A binder for this putative redox protein from Cyanophyceae faces a mixed surface. The site is mostly helical, with exposed proline, leucine, isoleucine and phenylalanine side chains lying beside lysine, arginine and glutamate. The problem is to cover the nonpolar groups while leaving the charged ones either a partner or access to water.

Target sequence: MNSLSSDTLLLDLRGVSCPLNFIRIKLKLENILSGSILEVWLDPGEPMEQVPESLTMEGCQIESISDHHEFFSIKIRCS

Starting antibody Fv: VH: QVQLVQSGAEVKKPGASVKVSCKASGYTLKGYLMNWVRQAPGQGLEWMGDIFFTINIIQYDKKFQGRVTMTRDTSISTAYMELSRLRSDDTAVYYCARWDVLDKDDTGFDVWGQGTTVTVSS VL: DIQMTQSPSFLSASVGDRVTITCRASQGISKNLAWYQQKPEKAPKRLIYAASNLVSGVPSRFSGSGSGTEFTLTISSLQPEDFATYYCQQSKEYPLTFGQGTKLEIK

Folding the sequences together gives this model.
Amino acid sequence: MNSLSSDTLLLDLRGVSCPLNFIRIKLKLENILSGSILEVWLDPGEPMEQVPESLTMEGCQIESISDHHEFFSIKIRCS
Amino acid sequence: QVQLVQSGAEVKKPGASVKVSCKASGYTLKGYLMNWVRQAPGQGLEWMGDIFFTINIIQYDKKFQGRVTMTRDTSISTAYMELSRLRSDDTAVYYCARWDVLDKDDTGFDVWGQGTTVTVSS
Amino acid sequence: DIQMTQSPSFLSASVGDRVTITCRASQGISKNLAWYQQKPEKAPKRLIYAASNLVSGVPSRFSGSGSGTEFTLTISSLQPEDFATYYCQQSKEYPLTFGQGTKLEIK
Repeated sequence: MNSLSSDTLLLDLRGVSCPLNFIRIKLKLENILSGSILEVWLDPGEPMEQVPESLTMEGCQIESISDHHEFFSIKIRCS
Repeated sequence: QVQLVQSGAEVKKPGASVKVSCKASGYTLKGYLMNWVRQAPGQGLEWMGDIFFTINIIQYDKKFQGRVTMTRDTSISTAYMELSRLRSDDTAVYYCARWDVLDKDDTGFDVWGQGTTVTVSS
Repeated sequence: DIQMTQSPSFLSASVGDRVTITCRASQGISKNLAWYQQKPEKAPKRLIYAASNLVSGVPSRFSGSGSGTEFTLTISSLQPEDFATYYCQQSKEYPLTFGQGTKLEIK
């Protein structure tokens, strides 16, 4: 597997309500190198209904969404 | 040194508006919410709302919704709280306080302004 | 909204006493709790964050504990400068809310 996983950072937002979860994602993205991937863990329900849409509206690309049953993992790139 | 310096005391009549400023120095504004907390004479602390400096994300306590406006000017590192249609029970000390939201642990409000006394009297 | 209830609201104590102030949340807040000290005509000062983390520069006689709905602030040996009003505050969810305060006075 030829991965640039050394550039992947994790932000665990399970238990965090909207819009605070989105605020933390935006802040984290501003503190990492442009083009890096941020992995975020979100609860099912409102976080997954709202956070991916909000990120897309802010111009982020969602690279993947993985279902881990009790939470979701999303990988985000912003230029 | 990290500081929050607020504008001076205000005396207002009922029905007027007040705008309190909070100038930040000694740190980079990114990663912080600016909170506004008031305290009526002899009373406890009451959270009013907060504003995120990086993008326009604002939360208000519902009891102030419609009367409070929180803004910021990042070019001069200053947050503002404006409260309209003042009543005598709005007499209080108004504080700004910052909240670091990047820390893994919830930090609470680590730095407070000195407070701004607003007196509403006929 | 999450209501924060402190007890006692008023406490009279002597220098050297061990003092415990409790704070109850109306629903679970994990460890999203801070303690503040406020002296007359001064802004609050943070003592404890994340329920149990002592702020750098705060004397070690202060400690916090608890999780979920019940929290305590303890002063192990009261000093003259500790007479103040103490507040807990939850930051688990909006609106952020404070306890009503505990006024600690000299006996």

Residues are numbered sequentially along each chain, and those labelled heavy or light belong to the antibody. All structures and effects on binding here are a model's predictions, plausible estimates rather than measurements.

At the start, heavy F52, I55, I57 and Q59 in CDR-H2 lie along the target helix from P19 to L27. In CDR-H3, heavy W99 meets target L20 and heavy L102 meets target L27.

## Mutant 1

Heavy L29V + F53P is predicted to leave binding about the same, and is not kept. Neither original residue has a steady target contact, and the mutant's placement is uncertain.

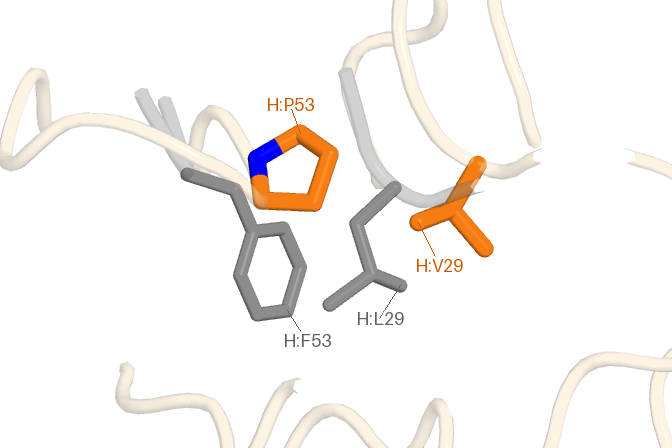
Heavy L29V + F53P, with old side chains gray and new ones orange; target residues, blue in close-ups, are too distant to appear. These views use one predicted model apiece and draw its polar contacts as dashes; only those that persist from model to model count as bonds in the text.

## Mutant 2

Heavy G31D + heavy F52K + light K92Q is predicted to weaken binding. Heavy F52 covers target I23 and L27, where a charge would plausibly be unwelcome. But light K92 also hydrogen-bonds to the backbone of target G15, and without a reliable mutant structure the cause stays open.

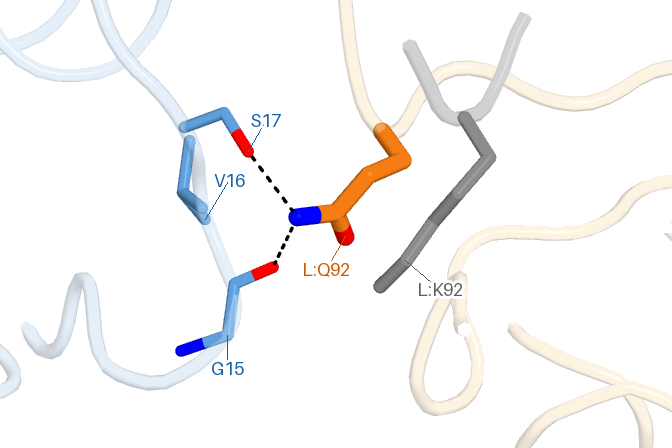
Light K92Q near target G15, V16 and S17.

## Mutant 3

With heavy I55E + light Y94V, predicted binding weakens. Heavy I55 rests against target K26, while light Y94 grazes target L20. Glutamate might seem a natural partner for lysine, but lysine's hydrocarbon stem may favor a nonpolar neighbor. No dependable pose is available to check this.

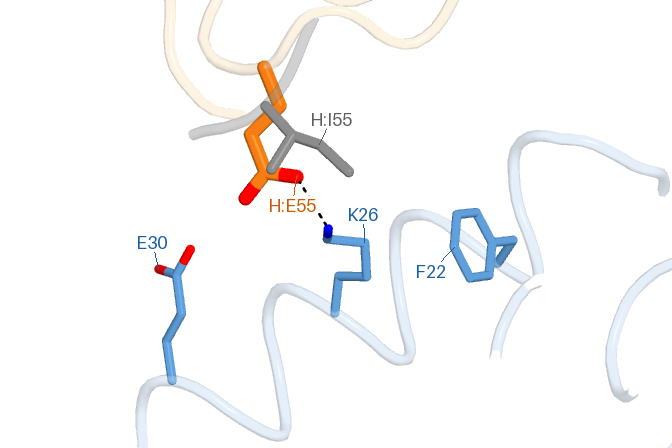
Heavy I55E beside target F22, K26 and E30.

## Mutant 4

Heavy K30E + T54G makes little predicted difference and is dropped. Both original residues only brush the site near target E30, and their replacements cannot be placed with confidence.

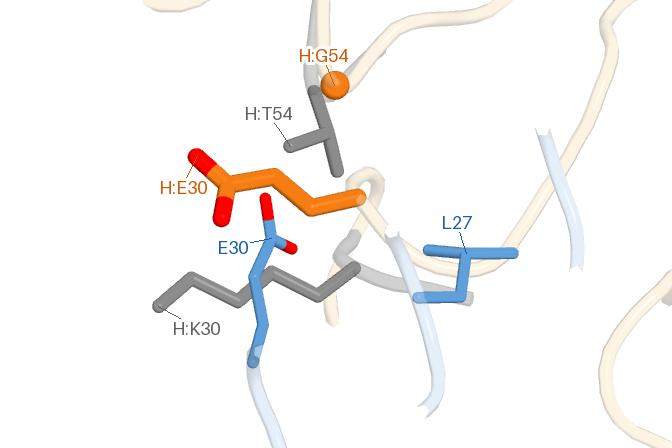
Heavy K30E + T54G near target L27 and E30.

## Mutant 5

Predicted binding holds steady with heavy G31L + I55L, so the starting design remains the best so far. Heavy L31 only skims target L27 and E30. Heavy L55 keeps the contact with target K26 and adds F22, without evident benefit.

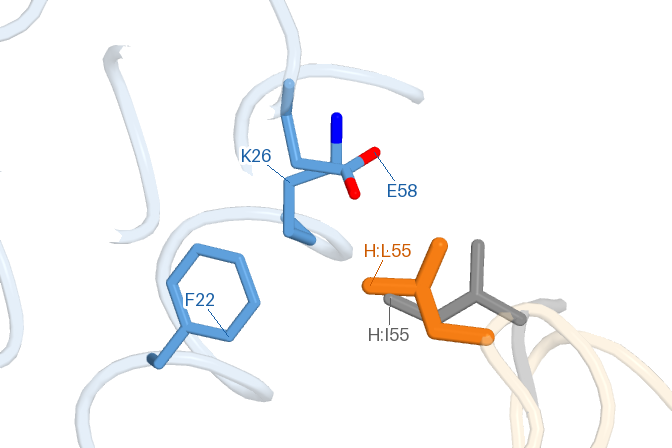
Heavy I55L with target F22, K26 and E58.

## Mutant 6

Heavy I57Q + light K92L is expected to weaken binding. Heavy I57 sits against target P19, F22 and I23, a nonpolar patch that probably repays an amide poorly for shedding water. The mutant's geometry is unresolved, however, and losing light K92 may also matter.

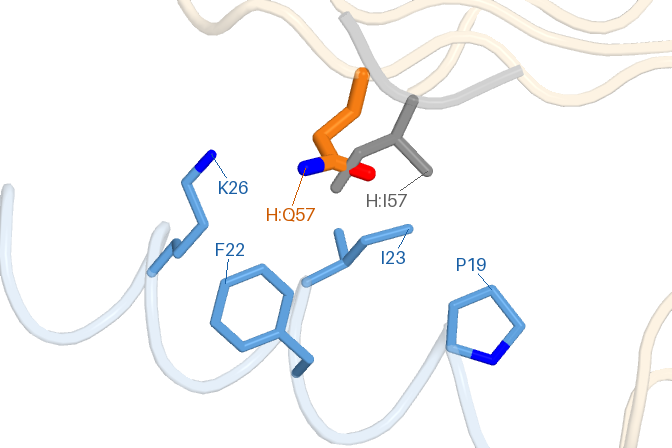
Heavy I57Q with target P19, F22, I23 and K26.

## Mutant 7

Heavy T28N + I55F is predicted to strengthen binding greatly, and becomes the best design so far. Where heavy I55 meets only target K26, the phenylalanine spreads across K26, L27 and E30. A broad ring can cover both a leucine and the carbon stems of charged neighbors. Heavy position 28 has no steady contact before or after, so the ring is the likelier cause, though it is not tested alone.

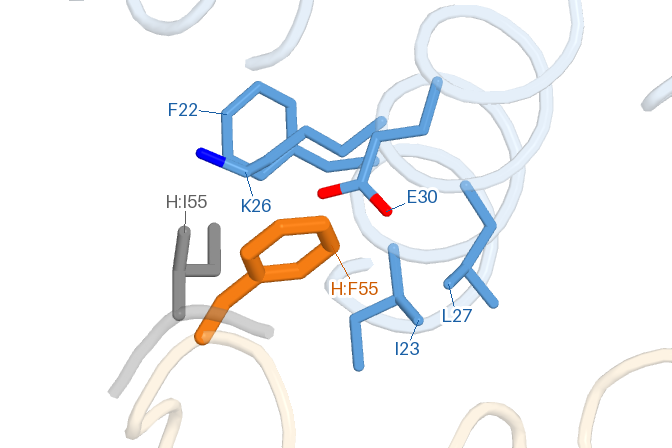
Heavy I55F with target F22, I23, K26, L27 and E30.

## Mutant 8

Heavy I57V + heavy W99F + light E93R leaves predicted binding essentially unchanged and is set aside. The smaller side chains keep the same partners: target P19, F22 and I23 for heavy V57, and target L20 for heavy F99. Light position 93 grazes target S17 with either charge.

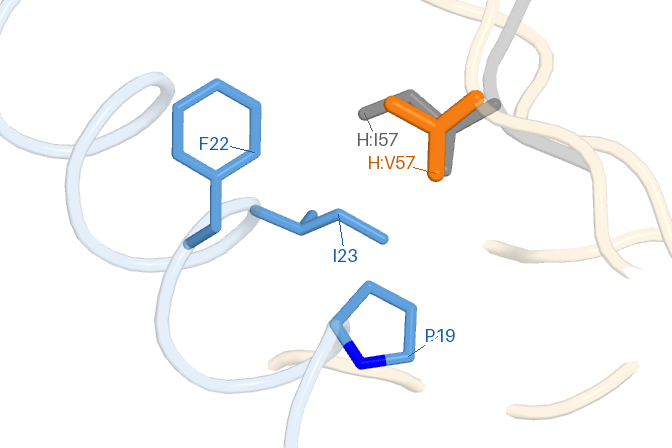
Heavy I57V beside target P19, F22 and I23.

## Mutant 9

Weaker binding is predicted for heavy F55L + N56D + W99F. Heavy L55 retains target K26 but loses L27 and E30. Heavy D56 finds no steady partner, and heavy F99 still meets target L20, which supports the inference that the reach of heavy F55 matters.

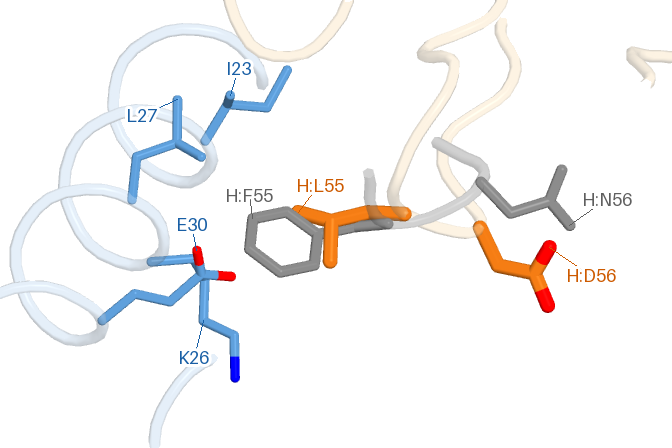
Heavy F55L + N56D near target I23, K26, L27 and E30.

## Mutant 10

Heavy F52S + heavy L102N + light Y94F has no clear effect on predicted binding and is not adopted. The pose shifts. Heavy S52 gives up the ring's packing on target I23 and L27, while heavy N102 leaves target L27 and hydrogen-bonds to K28 and N31. These gains may offset the losses.

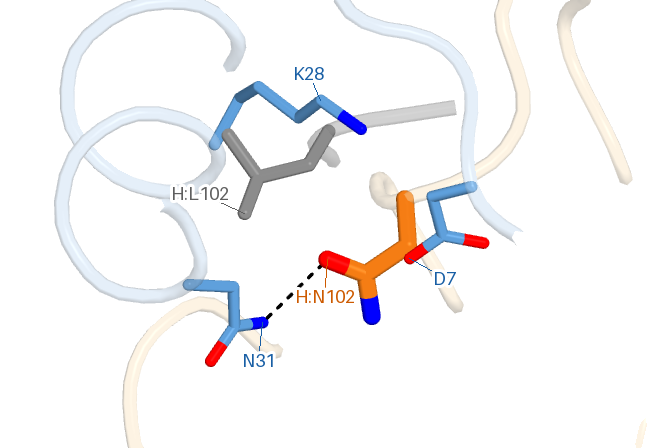
Heavy L102N near target D7, K28 and N31, with the old binder laid onto the new pose.

## Mutant 11

Heavy W99K + light Y94L + light L96W is predicted to strengthen binding, and all are carried forward. Light L96 has no steady contact, but tryptophan there reaches target P19 and L20. Light L94 keeps target P19 while releasing L20, and heavy K99 still lies against target L20, presumably through its methylene groups.

In effect, aromatic bulk moves to a position from which it may cover the start of the helix better. Nearby, heavy L33 gains target I23, and heavy V101 gains target L20 and I23. Some contacts go, including the hydrogen bond from light K92 to target G15.

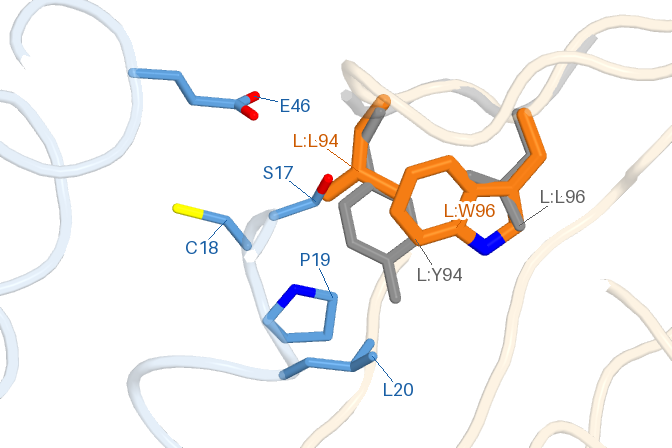
Light Y94L + L96W near target S17 to L20 and E46, with the old binder laid onto the new pose.

## Mutant 12

Heavy I57M + light W96F is predicted to weaken binding sharply. Light F96 only brushes target C18 and P19, and heavy Q59 loses target P19. Heavy M57 extends its contacts from target F22 to P19 and I23, yet the mutant still suffers. The smaller ring probably lacks reach, although methionine could carry its own cost.

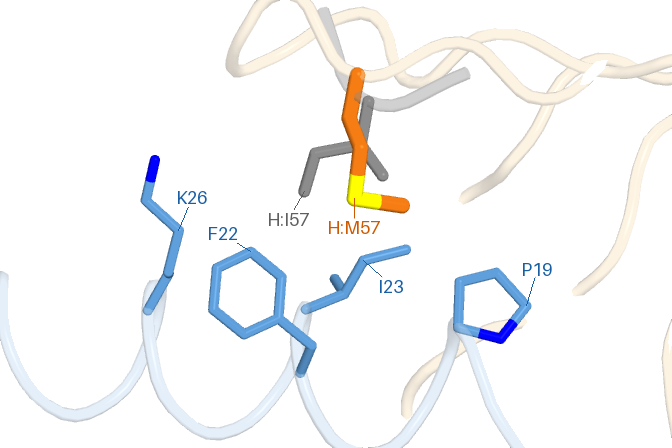
Heavy I57M with target P19, F22, I23 and K26.

## Mutant 13

Light L94V + W96P brings a large predicted loss of binding. Light V94 scarcely reaches target P19, and light P96 has no steady contact. Shortening both side chains appears to loosen CDR-L3's hold on target P19 and L20, and proline may also distort the loop.

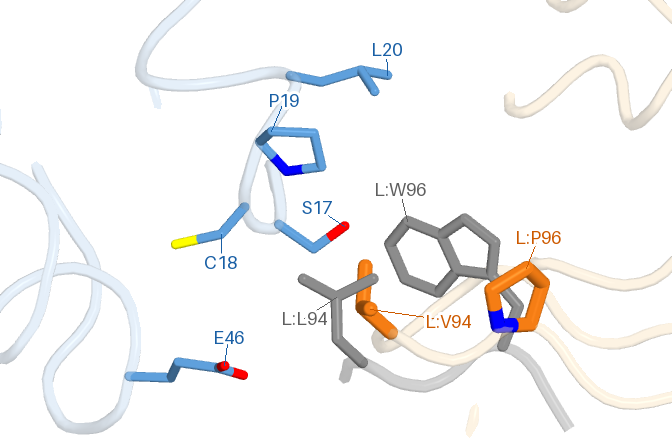
Light L94V + W96P near target S17 to L20 and E46.

## Mutant 14

For heavy F52S + heavy D103S + light L94Y, the prediction is weaker binding. Heavy S52 retains only a glancing contact with target I23, and the backbone hydrogen bond between heavy D103 and target R24 disappears. Light Y94 adds target C18, but light S91 loses its hydrogen bond to target S17. The cost cannot be assigned to one change.

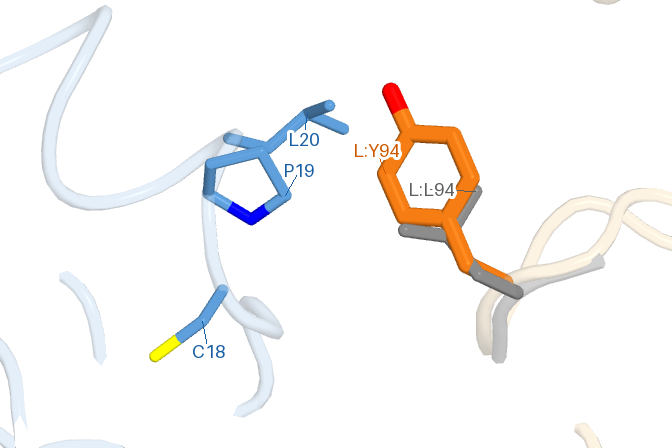
Light L94Y near target C18, P19 and L20, with the old binder laid onto the new pose.

## Mutant 15

Heavy F53P + D100P is predicted to strengthen binding, giving a new best design so far. Contacts explain little: heavy position 53 still has no steady partner and heavy position 100 still just grazes target L20, though heavy L102 now leans on target R24. Proline restricts the backbone and may hold a loop in a useful shape. Heavy F53P also appears in the neutral mutant 1, but in a different background, so neither proline can take sole credit.

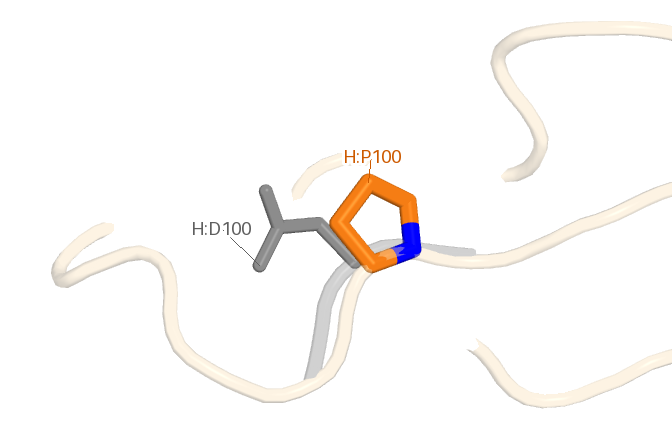
Heavy D100P, with no target residue near enough to draw.

## Mutant 16

Heavy F52S + light W96L is predicted to weaken binding greatly. Heavy position 52 loses target I23, and light position 96 loses target P19. Since heavy F52S is tolerated in mutant 10, and every mutant that replaces light W96 fares much worse, the tryptophan is the stronger suspect.

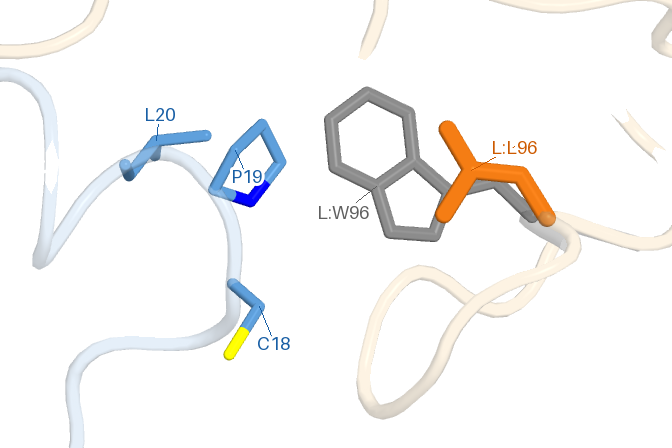
Light W96L beside target C18, P19 and L20.

## Mutant 17

With heavy L33H + light L94F, predicted binding weakens steeply. Heavy L33 nestles among target P19, L20 and I23, and light L94 adjoins target P19. A polar histidine may suit this patch poorly, or phenylalanine may crowd it, but the modelled complex is too uncertain to tell.

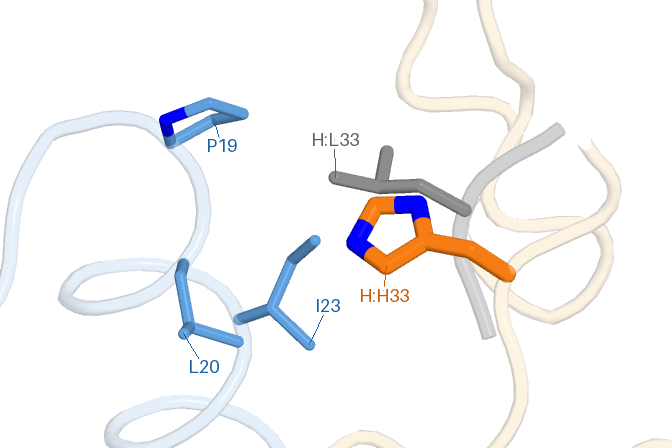
Heavy L33H with target P19, L20 and I23.

## The final design

The best design overall is mutant 15, which carries heavy T28N + F53P + I55F + W99K + D100P and light Y94L + L96W. It is predicted to bind far more strongly than the start, with a confidently modelled interface.

Final sequence: VH: QVQLVQSGAEVKKPGASVKVSCKASGYNLKGYLMNWVRQAPGQGLEWMGDIFPTFNIIQYDKKFQGRVTMTRDTSISTAYMELSRLRSDDTAVYYCARKPVLDKDDTGFDVWGQGTTVTVSS VL: DIQMTQSPSFLSASVGDRVTITCRASQGISKNLAWYQQKPEKAPKRLIYAASNLVSGVPSRFSGSGSGTEFTLTISSLQPEDFATYYCQQSKELPWTFGQGTKLEIK

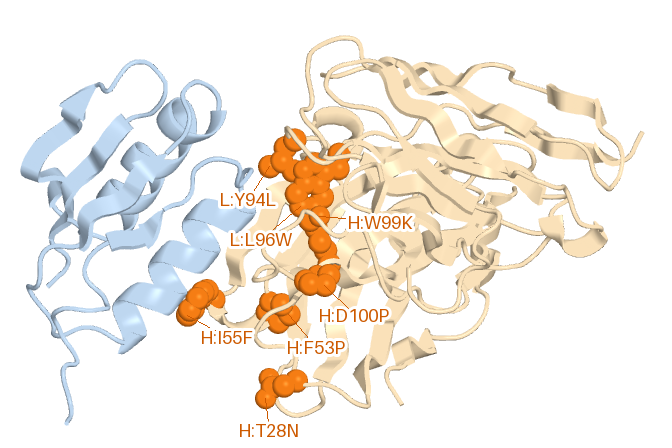
The final complex, with the target pale blue, the binder pale orange and side chains that differ from the start as orange spheres.

The predictions favor nonpolar cover along the target helix, with a large ring at each end: tryptophan at light 96 against target P19, and phenylalanine at heavy 55 across target K26, L27 and E30. Aliphatic side chains fill in around target P19, L20, F22 and I23, supplied by heavy L33, I57 and V101 and light L94, with help from heavy F52 and Q59. Heavy position 99 seems permissive, since tryptophan, phenylalanine and lysine all reach target L20.

Polar contacts lie around this core. Heavy K30 forms a salt bridge with target E30, while backbone hydrogen bonds join heavy V101 and D103 to target R24, and light S91 to target S17. Prolines at heavy 53 and 100 are favored as a pair, perhaps for loop shape.

The predictions argue against shrinking either end ring, and against charged or polar replacements at heavy 33, 55 and 57, or lysine at heavy 52. Because every mutant combines changes, these preferences remain inferences, best supported where a pattern recurs, as at light 96 and heavy 55.